# Reading a minibinder's interface with a head-to-tail stopper

The binder covers a stretch of beta strands and neighboring loops on the head-to-tail stopper from Actinosynnema, a surface where arginines lie among aromatic and other nonpolar side chains. All structures and outcomes here come from computation, not measurement.

Target sequence: MGRPRFDREVCVSRPGPLSPTPDLVTGQPVNLPPVNTDGWASIRQRTTTNLGSSTESTTTTVTLHDGLFEPALAPALVDRATVVDHTTGERYEVDGQPAPRGPFVAAALRQVSDMQEVQP

Starting minibinder, 84 residues: DNGMTEKERTEYIHREGMPVVEELVKELDDPQLKKDTLELAKEFVKEGDAEWFVPLIYYIIRVLRKAGKKKAADRLEKKLEAIQ

Co-folded model of the target and the binder:
Amino acid sequence: MGRPRFDREVCVSRPGPLSPTPDLVTGQPVNLPPVNTDGWASIRQRTTTNLGSSTESTTTTVTLHDGLFEPALAPALVDRATVVDHTTGERYEVDGQPAPRGPFVAAALRQVSDMQEVQP
Amino acid sequence: DNGMTEKERTEYIHREGMPVVEELVKELDDPQLKKDTLELAKEFVKEGDAEWFVPLIYYIIRVLRKAGKKKAADRLEKKLEAIQ
């Protein structure tokens, strides 16, 4: 595990653009397939808030992360994009609008605990 | 960690790492990348951020390798590893 390094390979998936053709069954708008972009990032865990956050359990753990992403990932880094860390398999969702930071794009991340990846 | 405080470790990393940053930017060809790298490194020092200070250096080393400056990248990576 250790310290964050800028050698993690990630996949950033943004929702595809809206299809010009709605779903033929439901008549509802549908998006084209997600767009995936691979690149390099550094993701770190921030200090979590331990007090005053629980409403449904004894304590709600708020796990906050943020990341620095190489500039090639900028077009994919939109609010609610999914970030998968290929090294660990951990999944994140971009939380809010990413912003430039030096040579990088900075984004706040919310860790996604739902691990419904392919089963053997 | 061997009993070093977080503050002491941060100060050590910044003190030893800033010369590496200065050498790195001298090897870069892109003036904007030089500027952005130096400014961000100084910002991390001001904020007391050792956690992204090191990743910044690794990123620029990768840029040097992709630009064909393998000898400089190897030398500077060795210096960075000696800090850690």

The binder's second helix lies along target residues R101 to F104, while its third reaches target R5, F6, W40, S42, R44 and L68. Every mutation is in the binder, and each design is compared with its parent, the best design up to that point.

## 1. What do L33F, E47Q and E51Y do together?

They are predicted to impair binding. F33 still touches target P103, but Q47 reduces a salt bridge with target R101 to a hydrogen bond, and Y51 packs against target R44 without the former salt bridge. Losing these charge pairs may be the cost, though the mutations are not tested singly.

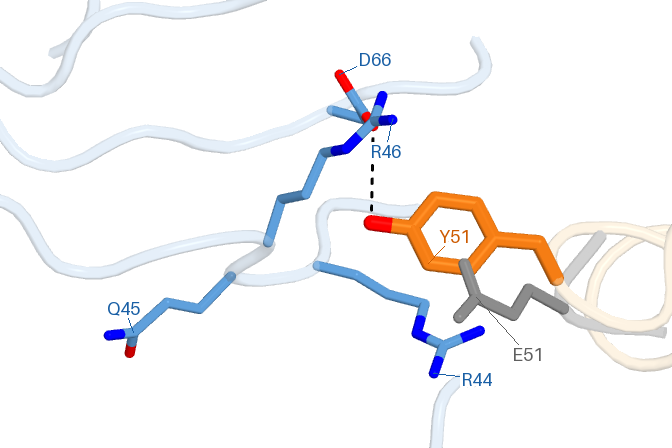
E51Y near target R44 and D66, with the old binder laid onto the new pose, the old side chain gray, the new orange and target residues blue. Each close-up shows one of several predicted models, with close polar atoms joined by dashes; the description keeps to bonds found in a majority of the models.

## 2. How does the combination L40Y, E43P and F44G fare?

The modelled interface deteriorates. Y40 keeps leucine's contacts along target R101 to F104, but positions 43 and 44 both let go of R101, and the binder's salt bridges rearrange. Proline and glycine tend to destabilize helices, which could contribute.

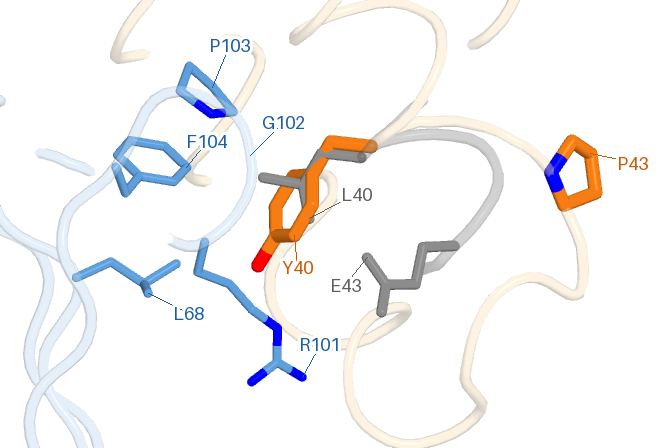
L40Y and E43P beside target L68 and R101 to F104.

## 3. What follows from Y59A?

This design is expected to be a weaker binder. The tyrosine lies against target F6, E70 and F104, whereas alanine touches W40 and F104. A methyl group probably cannot replace the ring's broad packing surface.

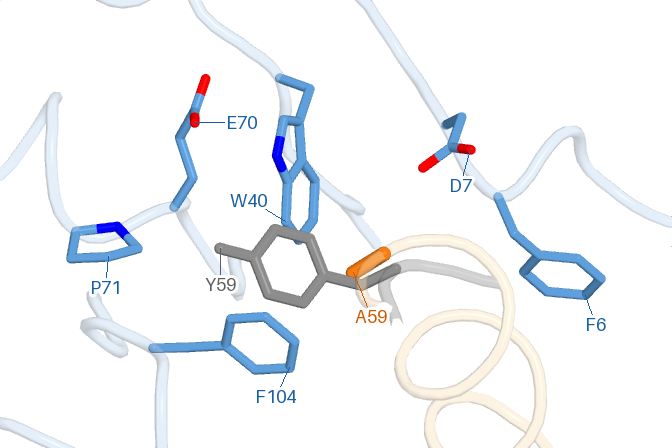
Y59A among target F6, W40, E70 and F104.

## 4. What about Y59I?

It is predicted to bind far worse, and no reliable pose emerges. Isoleucine is hydrophobic, but its branched shape may be a poor substitute for a flat ring beside target F6 and F104.

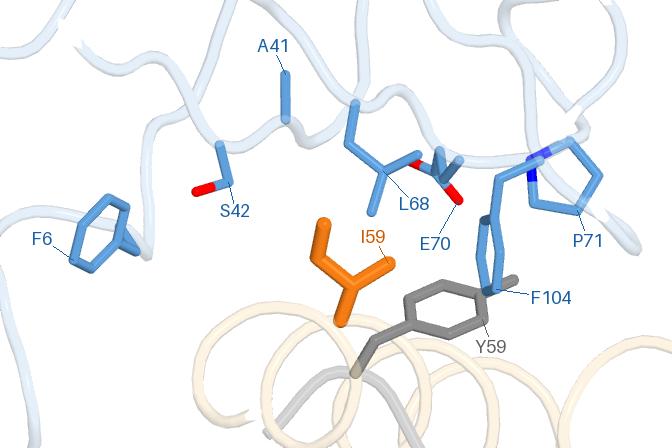
Y59I near target F6, L68, E70 and F104.

## 5. What is the effect of L33T?

The calculation disfavors it and leaves the binder's placement uncertain. Leucine rests on target P103, a nonpolar contact that the shorter, more polar threonine may struggle to make.

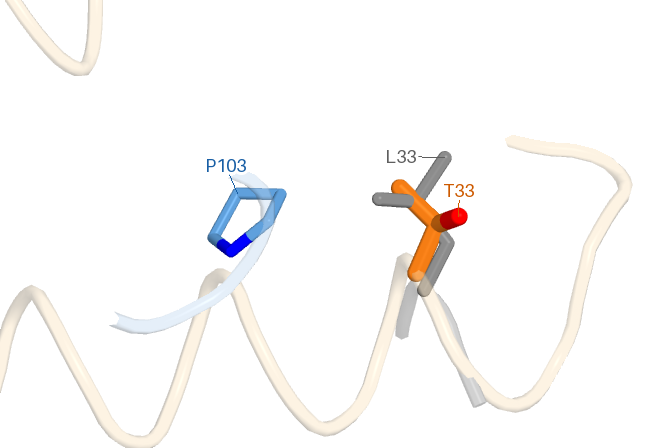
L33T with target P103.

## 6. What does D49F do?

The modelled interface deteriorates sharply, leaving no trustworthy pose. In the parent, this loop aspartate forms a salt bridge with target R44. Phenylalanine cannot supply that charge and may also distort the loop.

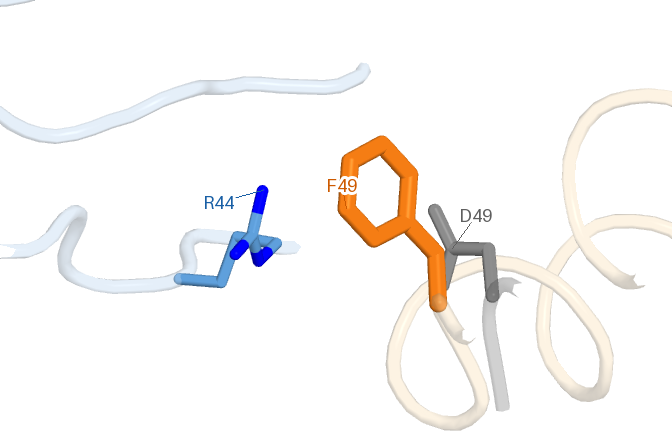
D49F with target R44.

## 7. How do G17L, D29P and E47Q work out?

The design is expected to be a much weaker binder, and its pose is unreliable. Q47 lacks the charge that pairs with target R101, while binder G17 and D29 have no stable target contacts to lose. Design 1 retains a pose with E47Q, so the other mutations may be disturbing the binder's fold.

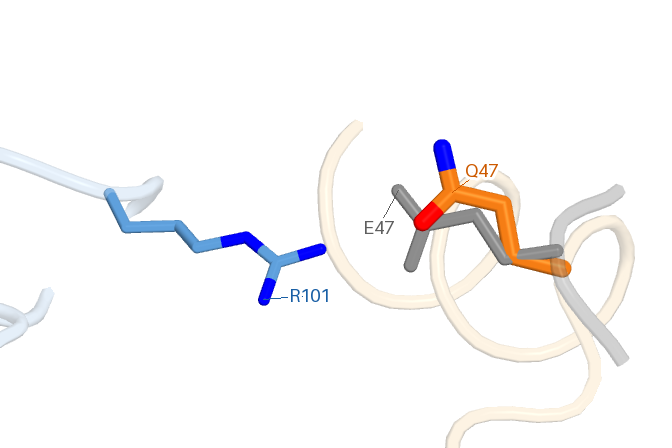
E47Q near target R101, with the variant laid onto the earlier design's pose.

## 8. What happens with F44M?

Binding is predicted to be worse. Phenylalanine packs against target R101, while methionine makes no lasting contact. An aromatic face plausibly suits the arginine better than a flexible chain does.

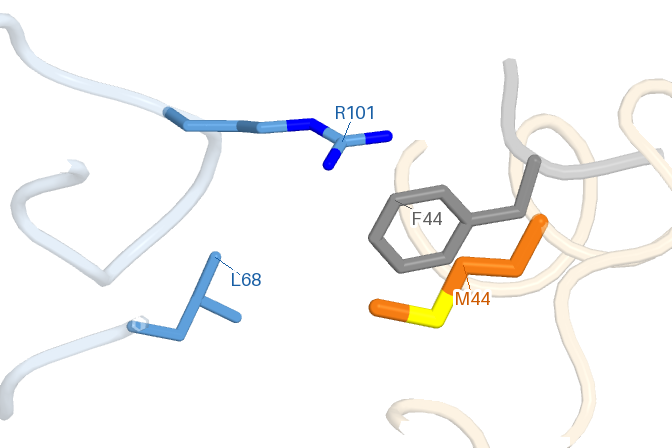
F44M beside target L68 and R101.

## 9. Where does Y59M leave the interface?

It is predicted to impair binding. Methionine keeps target F104 but trades F6 and E70 for W40 and L68, and binder L40 and E51 lose some packing. With alanine and isoleucine also disfavored, the site appears to prefer tyrosine's ring.

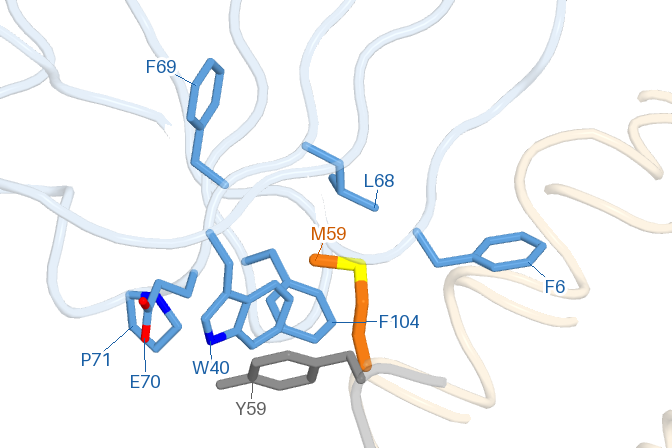
Y59M among target F6, W40, L68, E70 and F104.

## 10. How does L33I compare?

It is disfavored by the calculation. The contact with target P103 disappears, as does the hydrogen bond from binder W52 to target S42. Isoleucine, like threonine, branches next to the backbone, so leucine's shape may matter as well as its hydrophobicity.

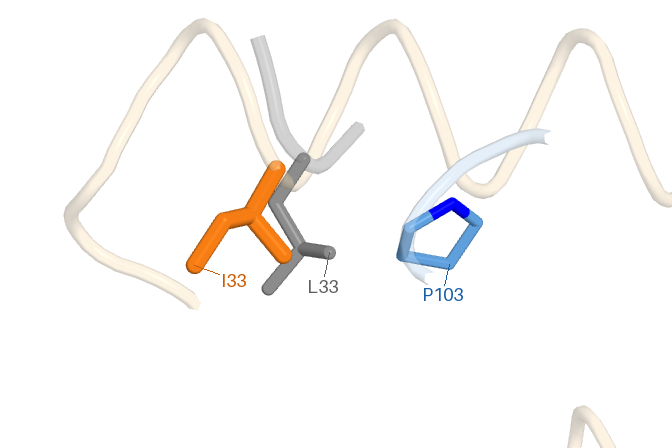
L33I with target P103.

## 11. What comes of W52H?

The design is predicted to bind worse. Histidine preserves the hydrogen bond to target S42 and packs against R44 and L68, but no longer reaches D66 or G67. Tryptophan's larger surface therefore seems to be worth something beyond its hydrogen bond.

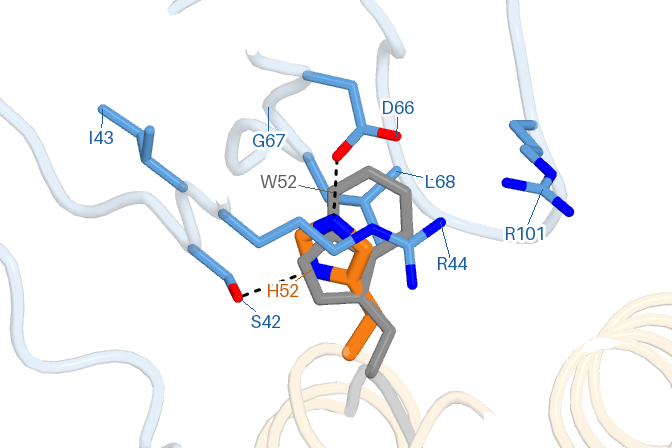
W52H near target S42, R44, D66, G67 and L68.

## 12. What does I61L change?

It is predicted to improve binding, and this design becomes the parent. Neither side chain at 61 holds a target contact, yet binder P55 now touches target P4, and binder Y59 reaches target P103. Leucine may subtly reposition the third helix, an indirect effect that the contacts cannot establish.

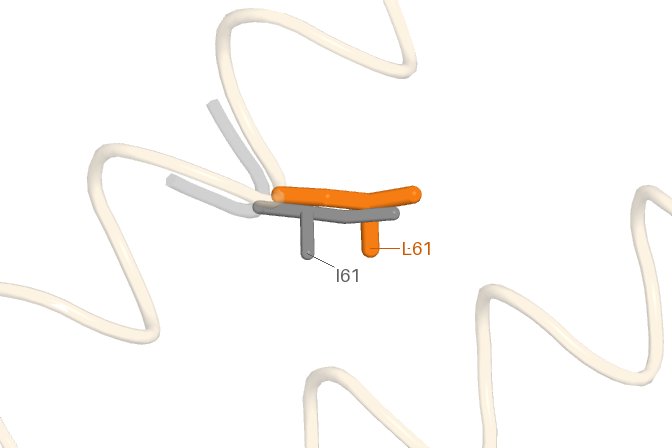
I61L, with no target residue close enough to draw.

## 13. How does F44M fare in this parent?

The modelled interface again deteriorates. Packing against target R101 is lost as before, and a new contact between binder Y59 and target P71 evidently does not compensate.

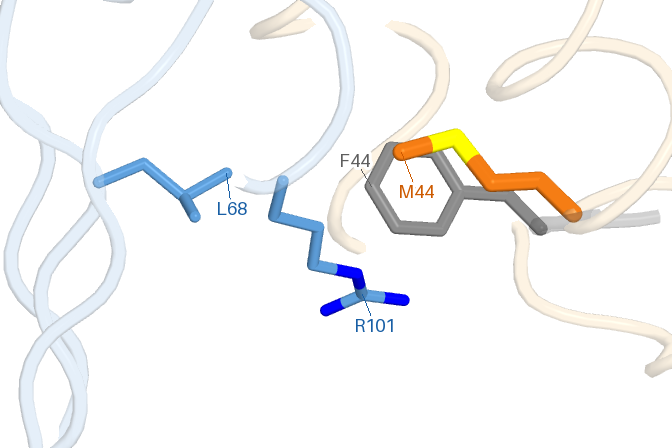
F44M with target L68 and R101.

## 14. What is the result of P55V?

This design is expected to be a stronger binder and is carried forward. The parent's proline touches target P4 and R5; valine keeps both and adds F6 and S42. It probably fills this partly nonpolar spot better, and it also gives the helix a backbone NH that proline lacks.

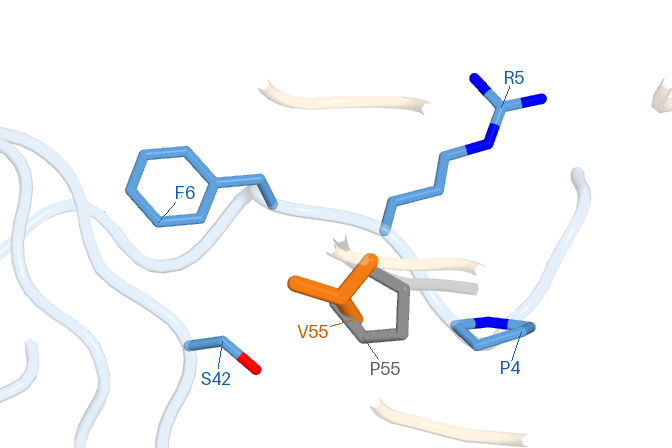
P55V beside target P4, R5, F6 and S42.

## 15. What do V20I, F44Y and V54I do as a set?

The calculation favors them, and all three pass into the next parent. I20 stays off the target, Y44 only grazes target L68 and R101, and I54 packs against target P4 as valine does. Elsewhere, binder Y58 gains a hydrogen bond to target R5 and binder R62 meets target F6, while binder V55 loses target R5. No single mutation can be credited.

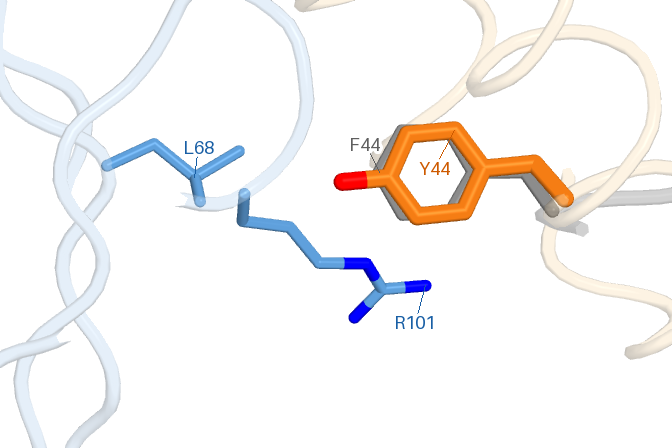
F44Y near target L68 and R101.

## 16. Does K42E matter?

Predicted binding is essentially unchanged, so the parent stays. Neither lysine nor glutamate engages the target here, which may explain why reversing the charge is tolerated.

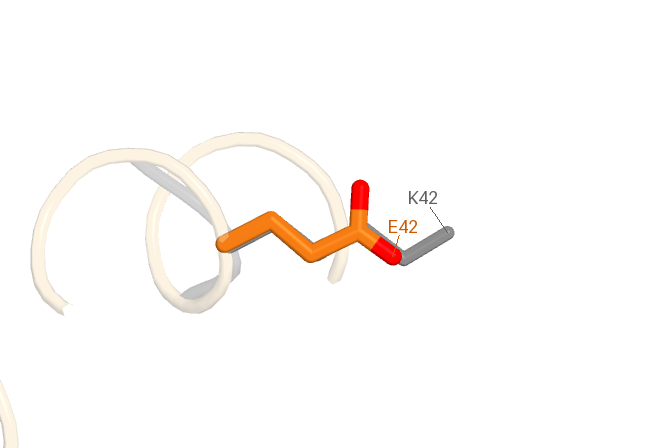
K42E, with no target residue near enough to show.

## 17. What about P19E?

The modelled interface is about as good as before, and the mutation is not kept. This position in the first helix has no steady target contact with either residue.

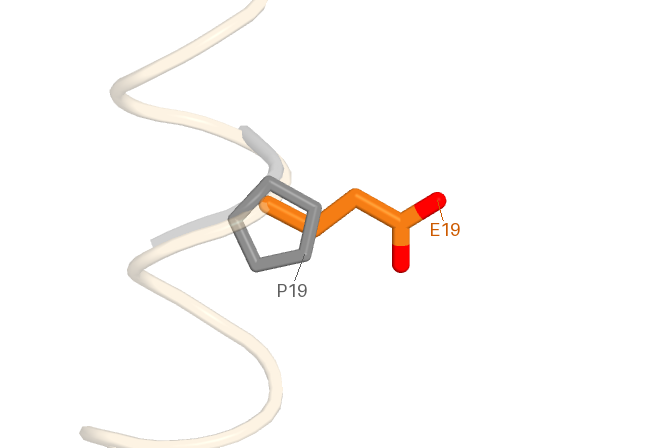
P19E, with no target residue within drawing range.

## 18. What effect does D30K have?

The design is expected to bind about as well as the parent, which is retained. This loop position engages the target with neither charge, suggesting that charge matters mainly where it has a partner.

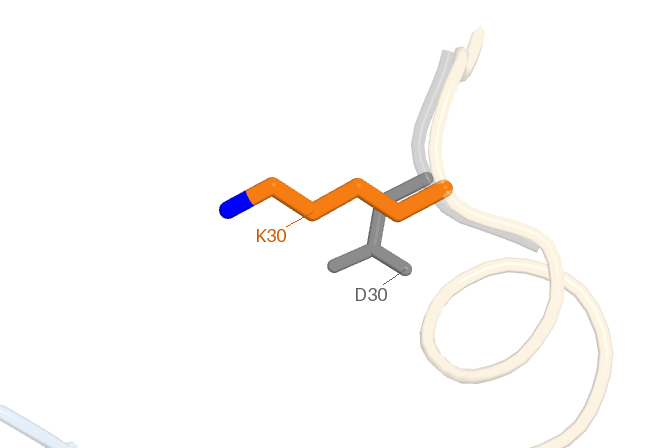
D30K, with no target residue close enough to appear.

## 19. How do Y44K, E51M and R62K combine?

They are predicted to impair binding severely. K44 puts a positive charge near target R101. M51 keeps its packing against target P4 and R44 but loses the salt bridge, and K62 gives up arginine's contacts with target F6 and W40. Each could hurt, but their shares cannot be separated.

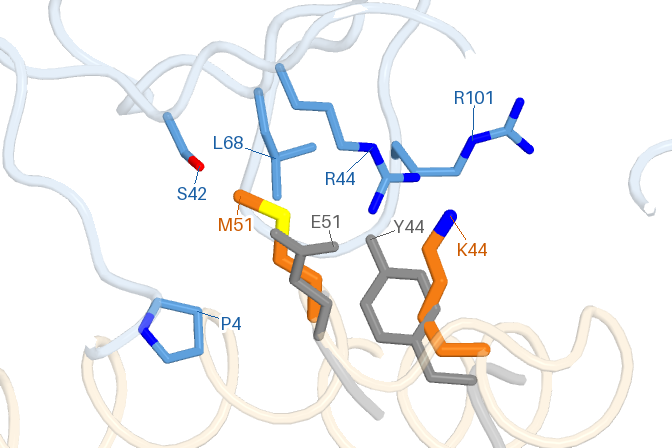
E51M and Y44K near target P4, R44, L68 and R101.

## What does this target want from a binder?

The best design overall is design 15, carrying V20I, F44Y, V54I, P55V and I61L. It is predicted to bind far better than the starting design, with a confidently modelled interface.

Final sequence: DNGMTEKERTEYIHREGMPIVEELVKELDDPQLKKDTLELAKEYVKEGDAEWFIVLIYYILRVLRKAGKKKAADRLEKKLEAIQ

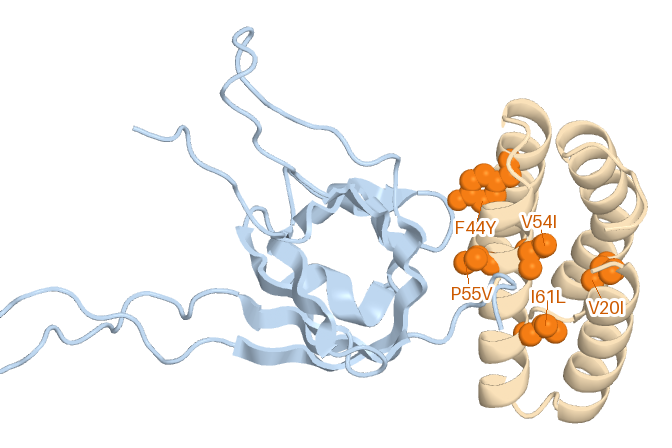
The final complex, with the target pale blue, the binder pale orange and side chains that differ from the start as orange spheres.

The predictions favor large aromatics on the binder's third helix: W52 over target S42, R44, D66 and L68, and Y59 against target F6, P103 and F104. Nearby, they favor valine at 55, packed against target P4, F6 and S42, and leucine at 61, away from the target. On the second helix, leucine is preferred at 33 and joins binder L40 in covering target P103. An aromatic seems to suit position 44, although the final tyrosine makes little contact.

Around this packing, the favored design pairs acids with the target's arginines: binder E47 with R101, D49 and E51 with R44, and E81 with R3 and R5. Binder K66 also pairs with target E70, and binder R62 lies against target F6 and W40. Of these positions, only 49 is mutated alone, so support for the rest is less direct.

The calculations argue against shrinking W52, replacing the rings at 44 and 59 with nonaromatic side chains, or putting threonine or isoleucine at 33. With less certainty, they also discourage removing the acids that face target arginines or placing a positive charge beside target R101.